User: An exposed valine sits among the β-strands of an iron-sulfur cluster assembly protein from Caulobacteraceae, and a 91-residue minibinder is modelled over it. How do the two fit together?

The target is: MVDRTAVLAALEAVIDPKSGKPLFEAGLVQGLVVAGDRAGFVIEVPAGETGLYAPVRDAAEAGLAGITGMGRVPGVLAGGGGSGRPT

The starting binder is: SRERDEEILQFVFEELMAGNVERALFDFLYYFIGDRRAAEELARRLAELGLSKDEAFDILAKLLVEHRREGMSPEEMRRRVEEVIEELRRQ

Model: Nothing here is measured: the structures are computed, and each effect on binding reflects how a prediction rates the interface.

That valine is target V33. From the binder's helix 1, L9, Q10 and F13 gather around it, joined by F57 from helix 4. The rest of helix 4 runs across target V42, V76 and A78. Salt bridges link binder E6, D54 and R69 to target R4, R72 and E44, respectively. Each mutant is built on and compared with the template, the best design so far, which is initially the starting binder.

User: What happens with F13H in helix 1?

Model: F13H is predicted to diminish binding sharply. The phenylalanine lies against target V33, A35, R38, A39 and G40, whereas the mutant has no reliable placement on the target. Histidine keeps a flat ring but is smaller and more polar, probably a poor match for this largely nonpolar patch.

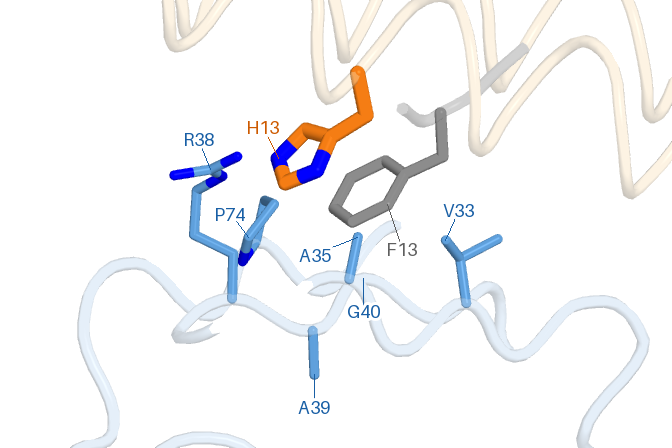
F13H is shown with the old side chain gray, the new one orange, and target V33, A35, R38, A39, G40 and P74 blue. Each close-up shows one of several predicted models, with close polar atoms joined by dashes; the discussion ignores those that don't recur across predictions.

User: How about Q10W, a turn earlier?

Model: The modelled interaction gets much weaker. Binder Q10 touches target V33 and hydrogen-bonds to the backbone of V34; with tryptophan, the docking becomes uncertain. A bulky indole may be unable to reproduce the hydrogen bond of a slender, flexible amide.

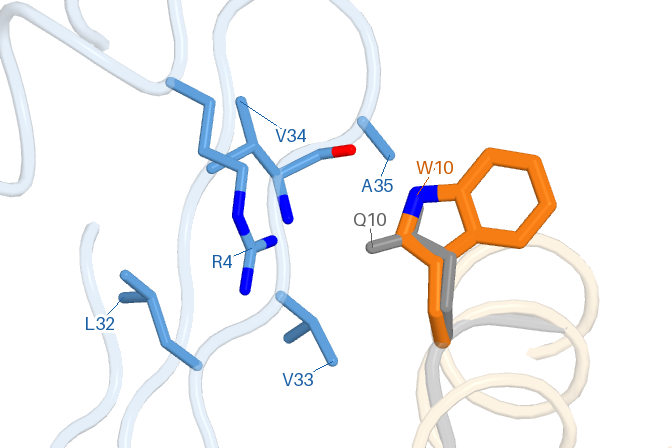
Q10W is laid onto the template's pose near target R4, L32, V33, V34 and A35.

User: What does a small amide do in F13N?

Model: This edit is predicted to be highly deleterious. The ring covering the target from V33 to G40 is gone, and no dependable complex emerges. Asparagine likely offers too little nonpolar surface, and its amide is costly to bury without partners.

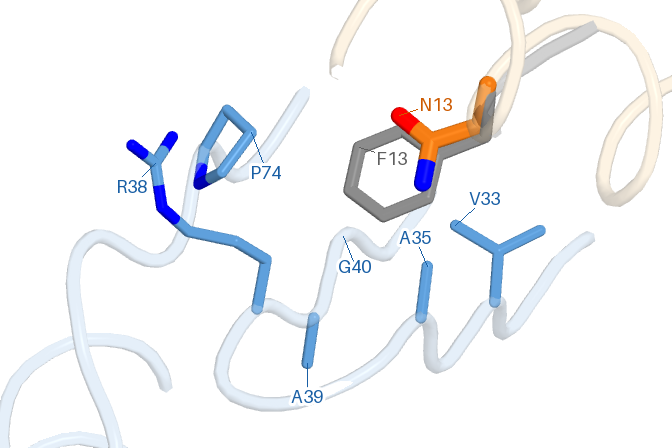
F13N is overlaid on the template's pose beside target V33, A35, R38 and G40.

User: And D54E, in helix 4?

Model: D54E is predicted to be neutral, so the template stays. The aspartate forms a salt bridge with target R72, while the longer glutamate finds no lasting partner. In this design, that bridge appears dispensable, at least while the negative charge remains.

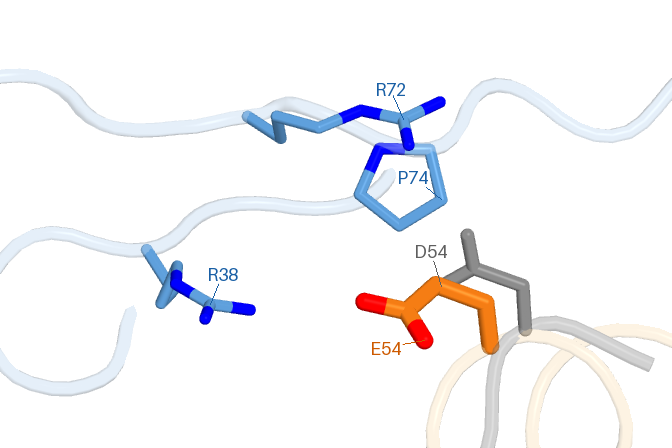
D54E appears with target R38, R72 and P74.

User: How does Q10Y fare?

Model: It is predicted to be severely damaging. Glutamine's contacts with target V33 and the V34 backbone give way to an unsettled binding mode. Tyrosine can hydrogen-bond, but from the far end of a rigid ring. Together with Q10W, this suggests that aromatics have the wrong reach or shape here.

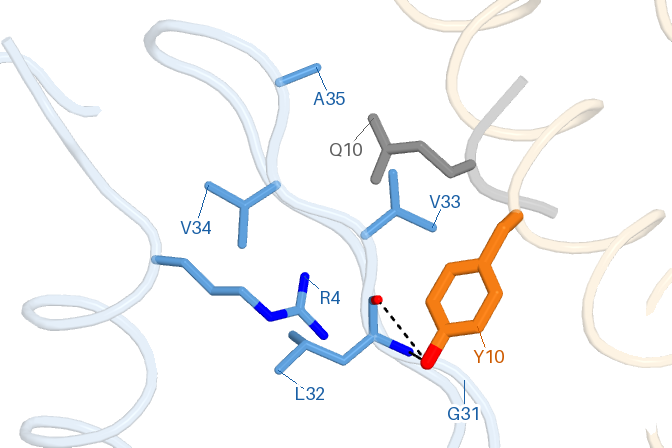
Q10Y is shown near target R4, G31, V33 and V34.

User: What about a larger ring, with F13W?

Model: Predicted binding falls steeply. Phenylalanine fits over target A35, A39, G40 and their neighbours, but the tryptophan mutant cannot be placed with any certainty. Such small target residues let a ring approach the backbone closely, so its outline may matter as much as its hydrophobicity.

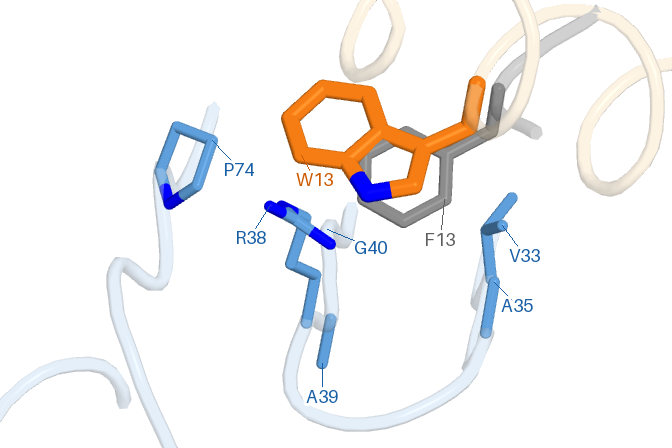
F13W is drawn with target V33, A35, R38, A39 and G40.

User: What follows from reversing a charge with D54R?

Model: The modelled interaction becomes far weaker. The acid that pairs with target R72 turns into a base, and the binder has no well-defined position. Since D54E loses the same bridge without penalty, repulsion from target arginines or the added bulk is the likelier cause.

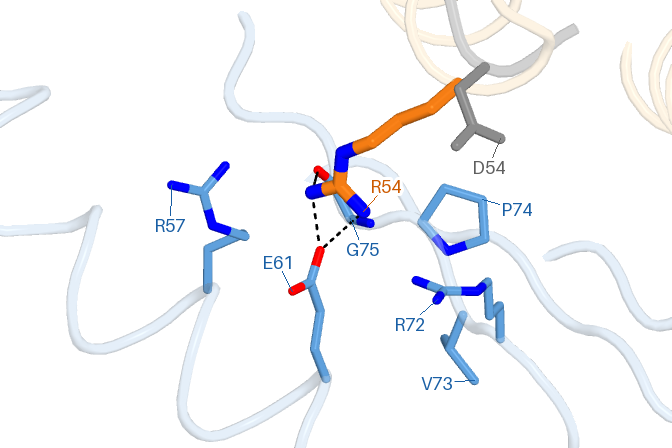
D54R appears with target R57, E61, R72 and P74.

User: How does R68Y do, further along helix 4?

Model: R68Y is predicted to be strongly deleterious. The arginine only grazes target Q30, yet the mutant lacks a trustworthy docked arrangement. The edit trades a flexible cation for a stiff aromatic, but so faint a contact does not explain the size of the loss.

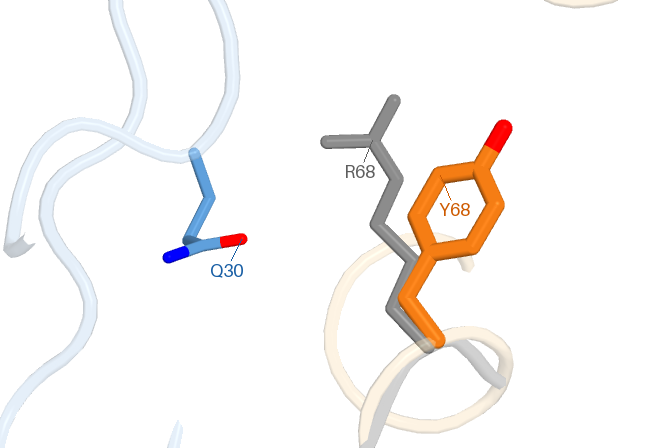
R68Y is superimposed on the template's pose next to target Q30.

User: Back in helix 1, what does L9N do?

Model: It is predicted to diminish binding greatly. Leucine rests against target V33, and with asparagine the complex is poorly defined. A polar amide is presumably a bad partner for valine's methyl groups.

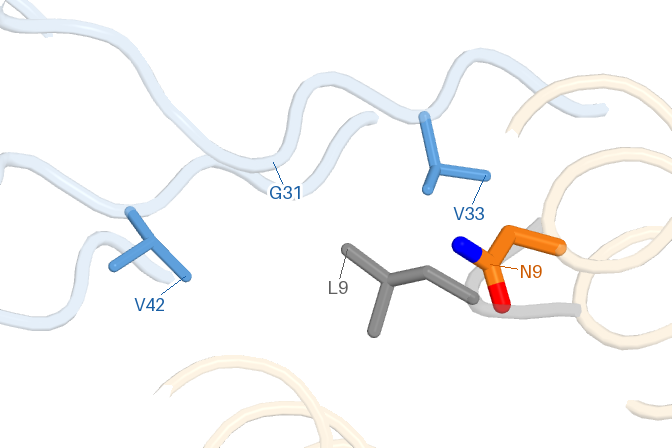
L9N is shown beside target G31, V33 and V42.

User: And L9I at the same position?

Model: L9I is also predicted to be very damaging, with no convincing arrangement replacing leucine's contact with target V33. Isoleucine is just as large and nonpolar but branches closer to the backbone, which suggests that this position depends on shape too.

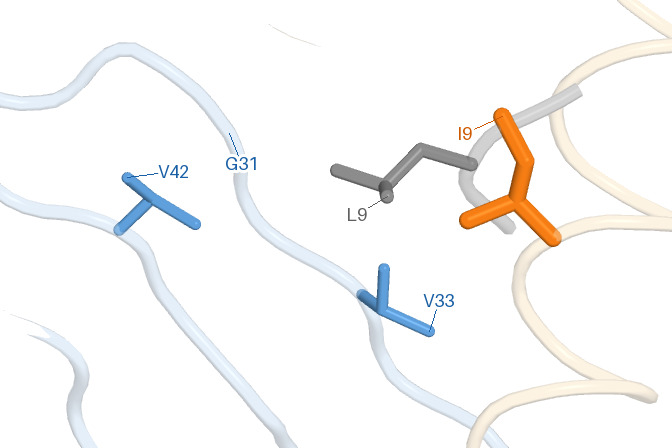
L9I is drawn near target G31, V33 and V42.

User: What does an aliphatic side chain do in F13L?

Model: The modelled interaction weakens drastically. Without the phenyl ring across target V33, A35 and R38 to G40, the binder's placement is doubtful. Leucine is hydrophobic but lacks a broad, flat face. Taken with histidine, asparagine and tryptophan, it points to a need for phenylalanine's combination of size, flatness and low polarity.

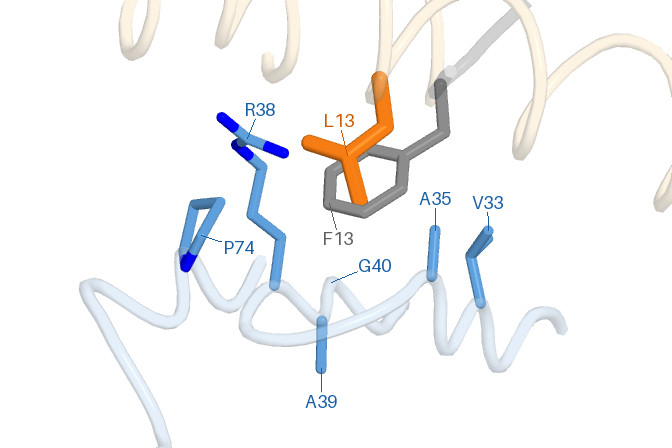
F13L appears against target V33, A35, R38, A39 and G40.

User: What is the effect of L64M, in helix 4?

Model: L64M is predicted to boost binding greatly, and this mutant becomes the template. Leucine has no consistent contact with the target, while methionine just brushes target Q30. Elsewhere, binder D54 gains a salt bridge with target R38. The flexible, unbranched side chain may let the helix settle better, though its own light contact cannot account for so large a gain.

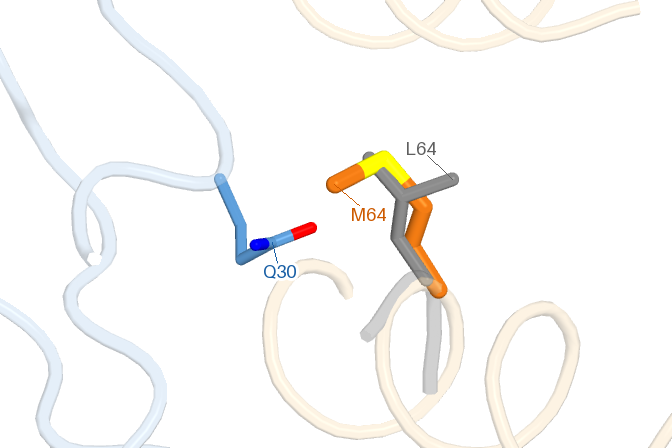
L64M is shown with target Q30.

User: How about lengthening an acid with D58E?

Model: This edit is predicted to be advantageous, and it joins L64M in the template. Both acids lean on target V76 from helix 4. Glutamate's extra methylene might cover the valine better while leaving the charge in water, but the contact partner is the same, so this is tentative.

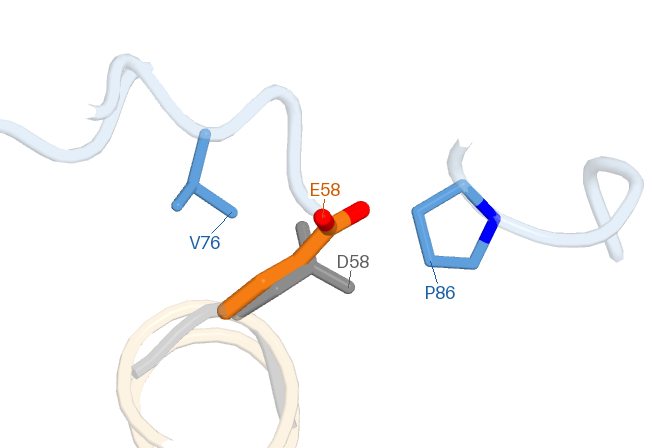
D58E is drawn with target V76 and P86.

User: What happens a turn along, with A61M?

Model: A61M is predicted to be highly damaging. Alanine nestles against target V42 and V76, whereas the methionine mutant finds no clear seat. The helix probably passes too close to the strands here to admit a long side chain, even a hydrophobic one.

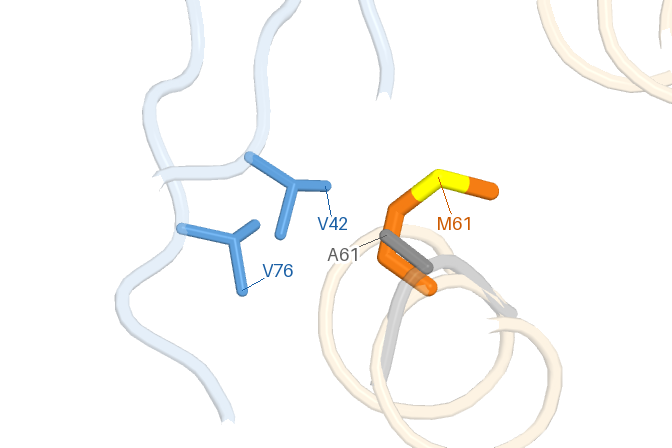
A61M appears beside target V42 and V76.

User: What does D54E do on the current template?

Model: This time the modelled interaction gets weaker, so aspartate stays. Binder D54 now forms salt bridges with target R38 and R72 and touches P74; glutamate keeps only the proline contact. The shorter acid seems better placed between the arginines. With more to lose than in the starting design, a once neutral edit can carry a cost.

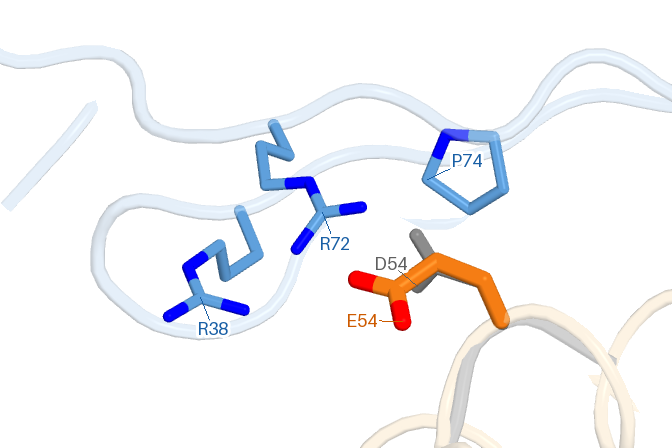
D54E is shown among target R38, R72 and P74.

User: And H67K, also in helix 4?

Model: H67K is predicted to be tolerated, with no real gain, and is not carried forward. Neither histidine nor lysine engages the target steadily. Binder R69 picks up hydrogen bonds to the backbone of target V45 and G79 and rests against G79, but extra contacts need not add up to better predicted binding.

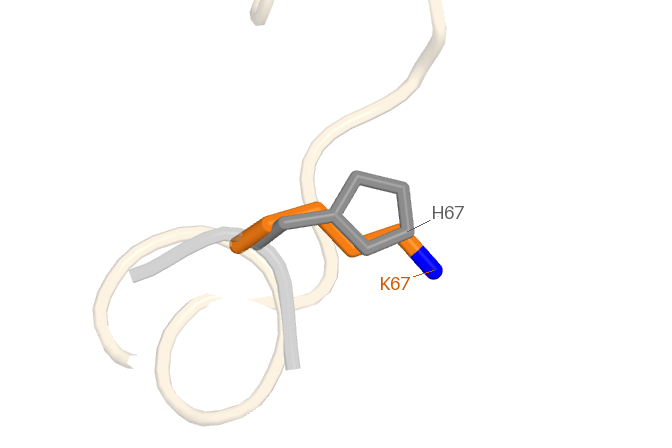
H67K is shown with no target residue close enough to draw.

User: What about V21I, in helix 2?

Model: The edit is predicted to be neutral, leaving the template unchanged. Valine and isoleucine both stay clear of the target, and the binder apparently accommodates the extra carbon.

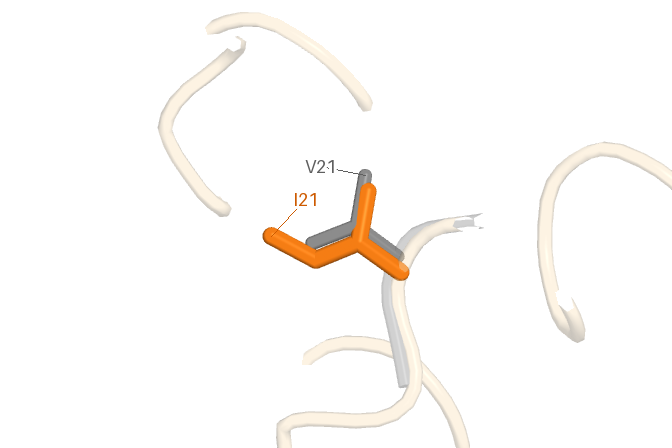
V21I appears without any target residue in drawing range.

User: How does F57W fare in helix 4?

Model: F57W is predicted to diminish binding severely. Phenylalanine spans target V33, G40, F41, P74 and V76. Tryptophan adds a hydrogen bond to the P74 backbone but gives up F41 and V76. Binder R68 gains a hydrogen bond to the target Q30 backbone, while binder R2 loses its bond to the target V29 backbone, binder F13 leaves target V34, and binder D54 parts from target R38. The larger ring seems to shift the whole fit at a cost the new bonds cannot repay.

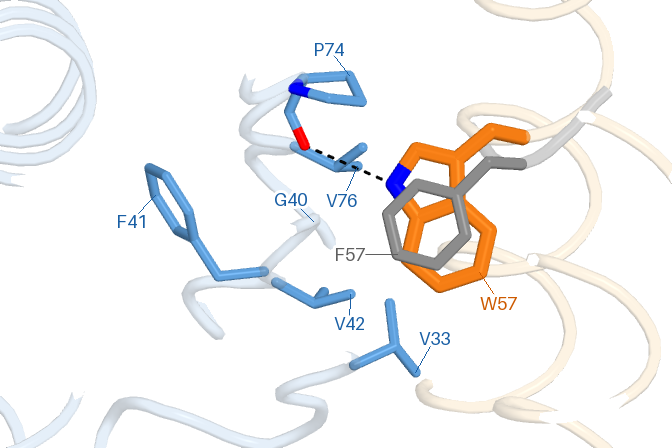
F57W is drawn with target V33, G40, F41, V42, P74 and V76.

User: What does M64F do?

Model: It makes the modelled interaction much weaker, so methionine stays. Either side chain only skims target Q30. Binder V65 trades target Q30 for V42, and binder R68 gains a hydrogen bond to the target Q30 backbone. Meanwhile, binder K62 loses target A78 and binder R2 loses its bond to target V29. With leucine and phenylalanine both far behind methionine, a pliable side chain here may act indirectly, through how the helices sit.

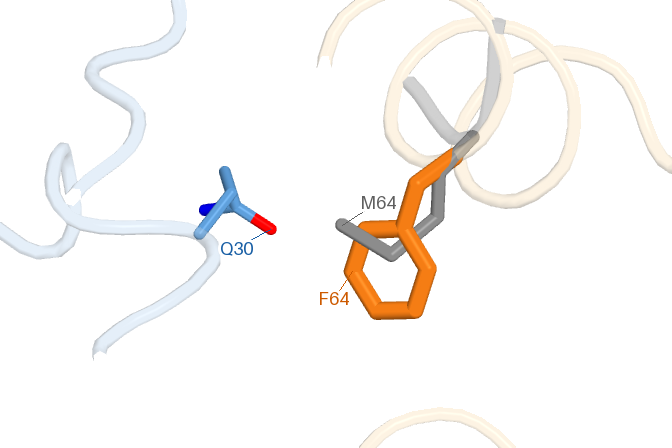
M64F is shown next to target Q30.

User: Which design is best overall?

Model: The template carrying L64M and D58E is predicted to bind far better than the starting design, with a well-defined modelled interface.

Its sequence is: SRERDEEILQFVFEELMAGNVERALFDFLYYFIGDRRAAEELARRLAELGLSKDEAFEILAKLMVEHRREGMSPEEMRRRVEEVIEELRRQ

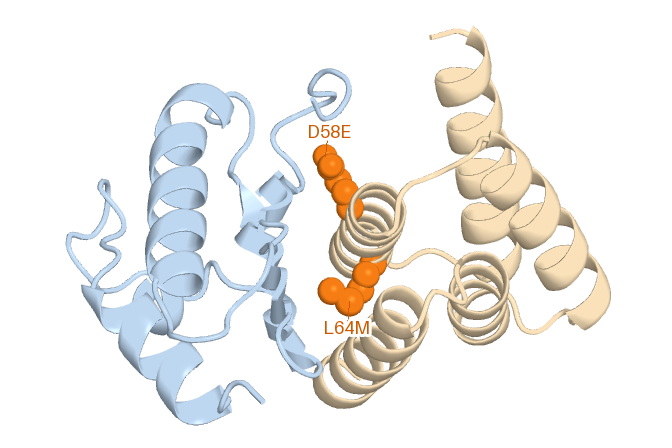
The final complex shows the target in pale blue and the binder in pale orange, with the L64M and D58E side chains as orange spheres.

User: What does this target want from a binder?

Model: The predictions favor closely fitted nonpolar side chains over the target's exposed strands. Binder F13 and F57 cover the surface around target V33 and G40, binder L9 meets V33 as well, and a small A61 lets helix 4 lie near target V42 and V76. They also favor glutamine at binder position 10 for the target V34 backbone, and a short acid at 54 between target R38 and R72. Flexible side chains do best at the binder's margins: glutamate at 58, methionine at 64 and arginine at 68, although the contacts explain these less well. Binder K62, V65 and R69 extend the interface toward target A78 and E44, but no mutant tests them.

In the binder, the predictions argue against enlarging F13, F57 or A61, making L9 or F13 polar, putting aromatics at 10, 64 or 68, and placing a positive charge at 54. Even L9I and F13L are strongly disfavored, so matching the shape of this surface appears to matter as much as matching its hydrophobicity.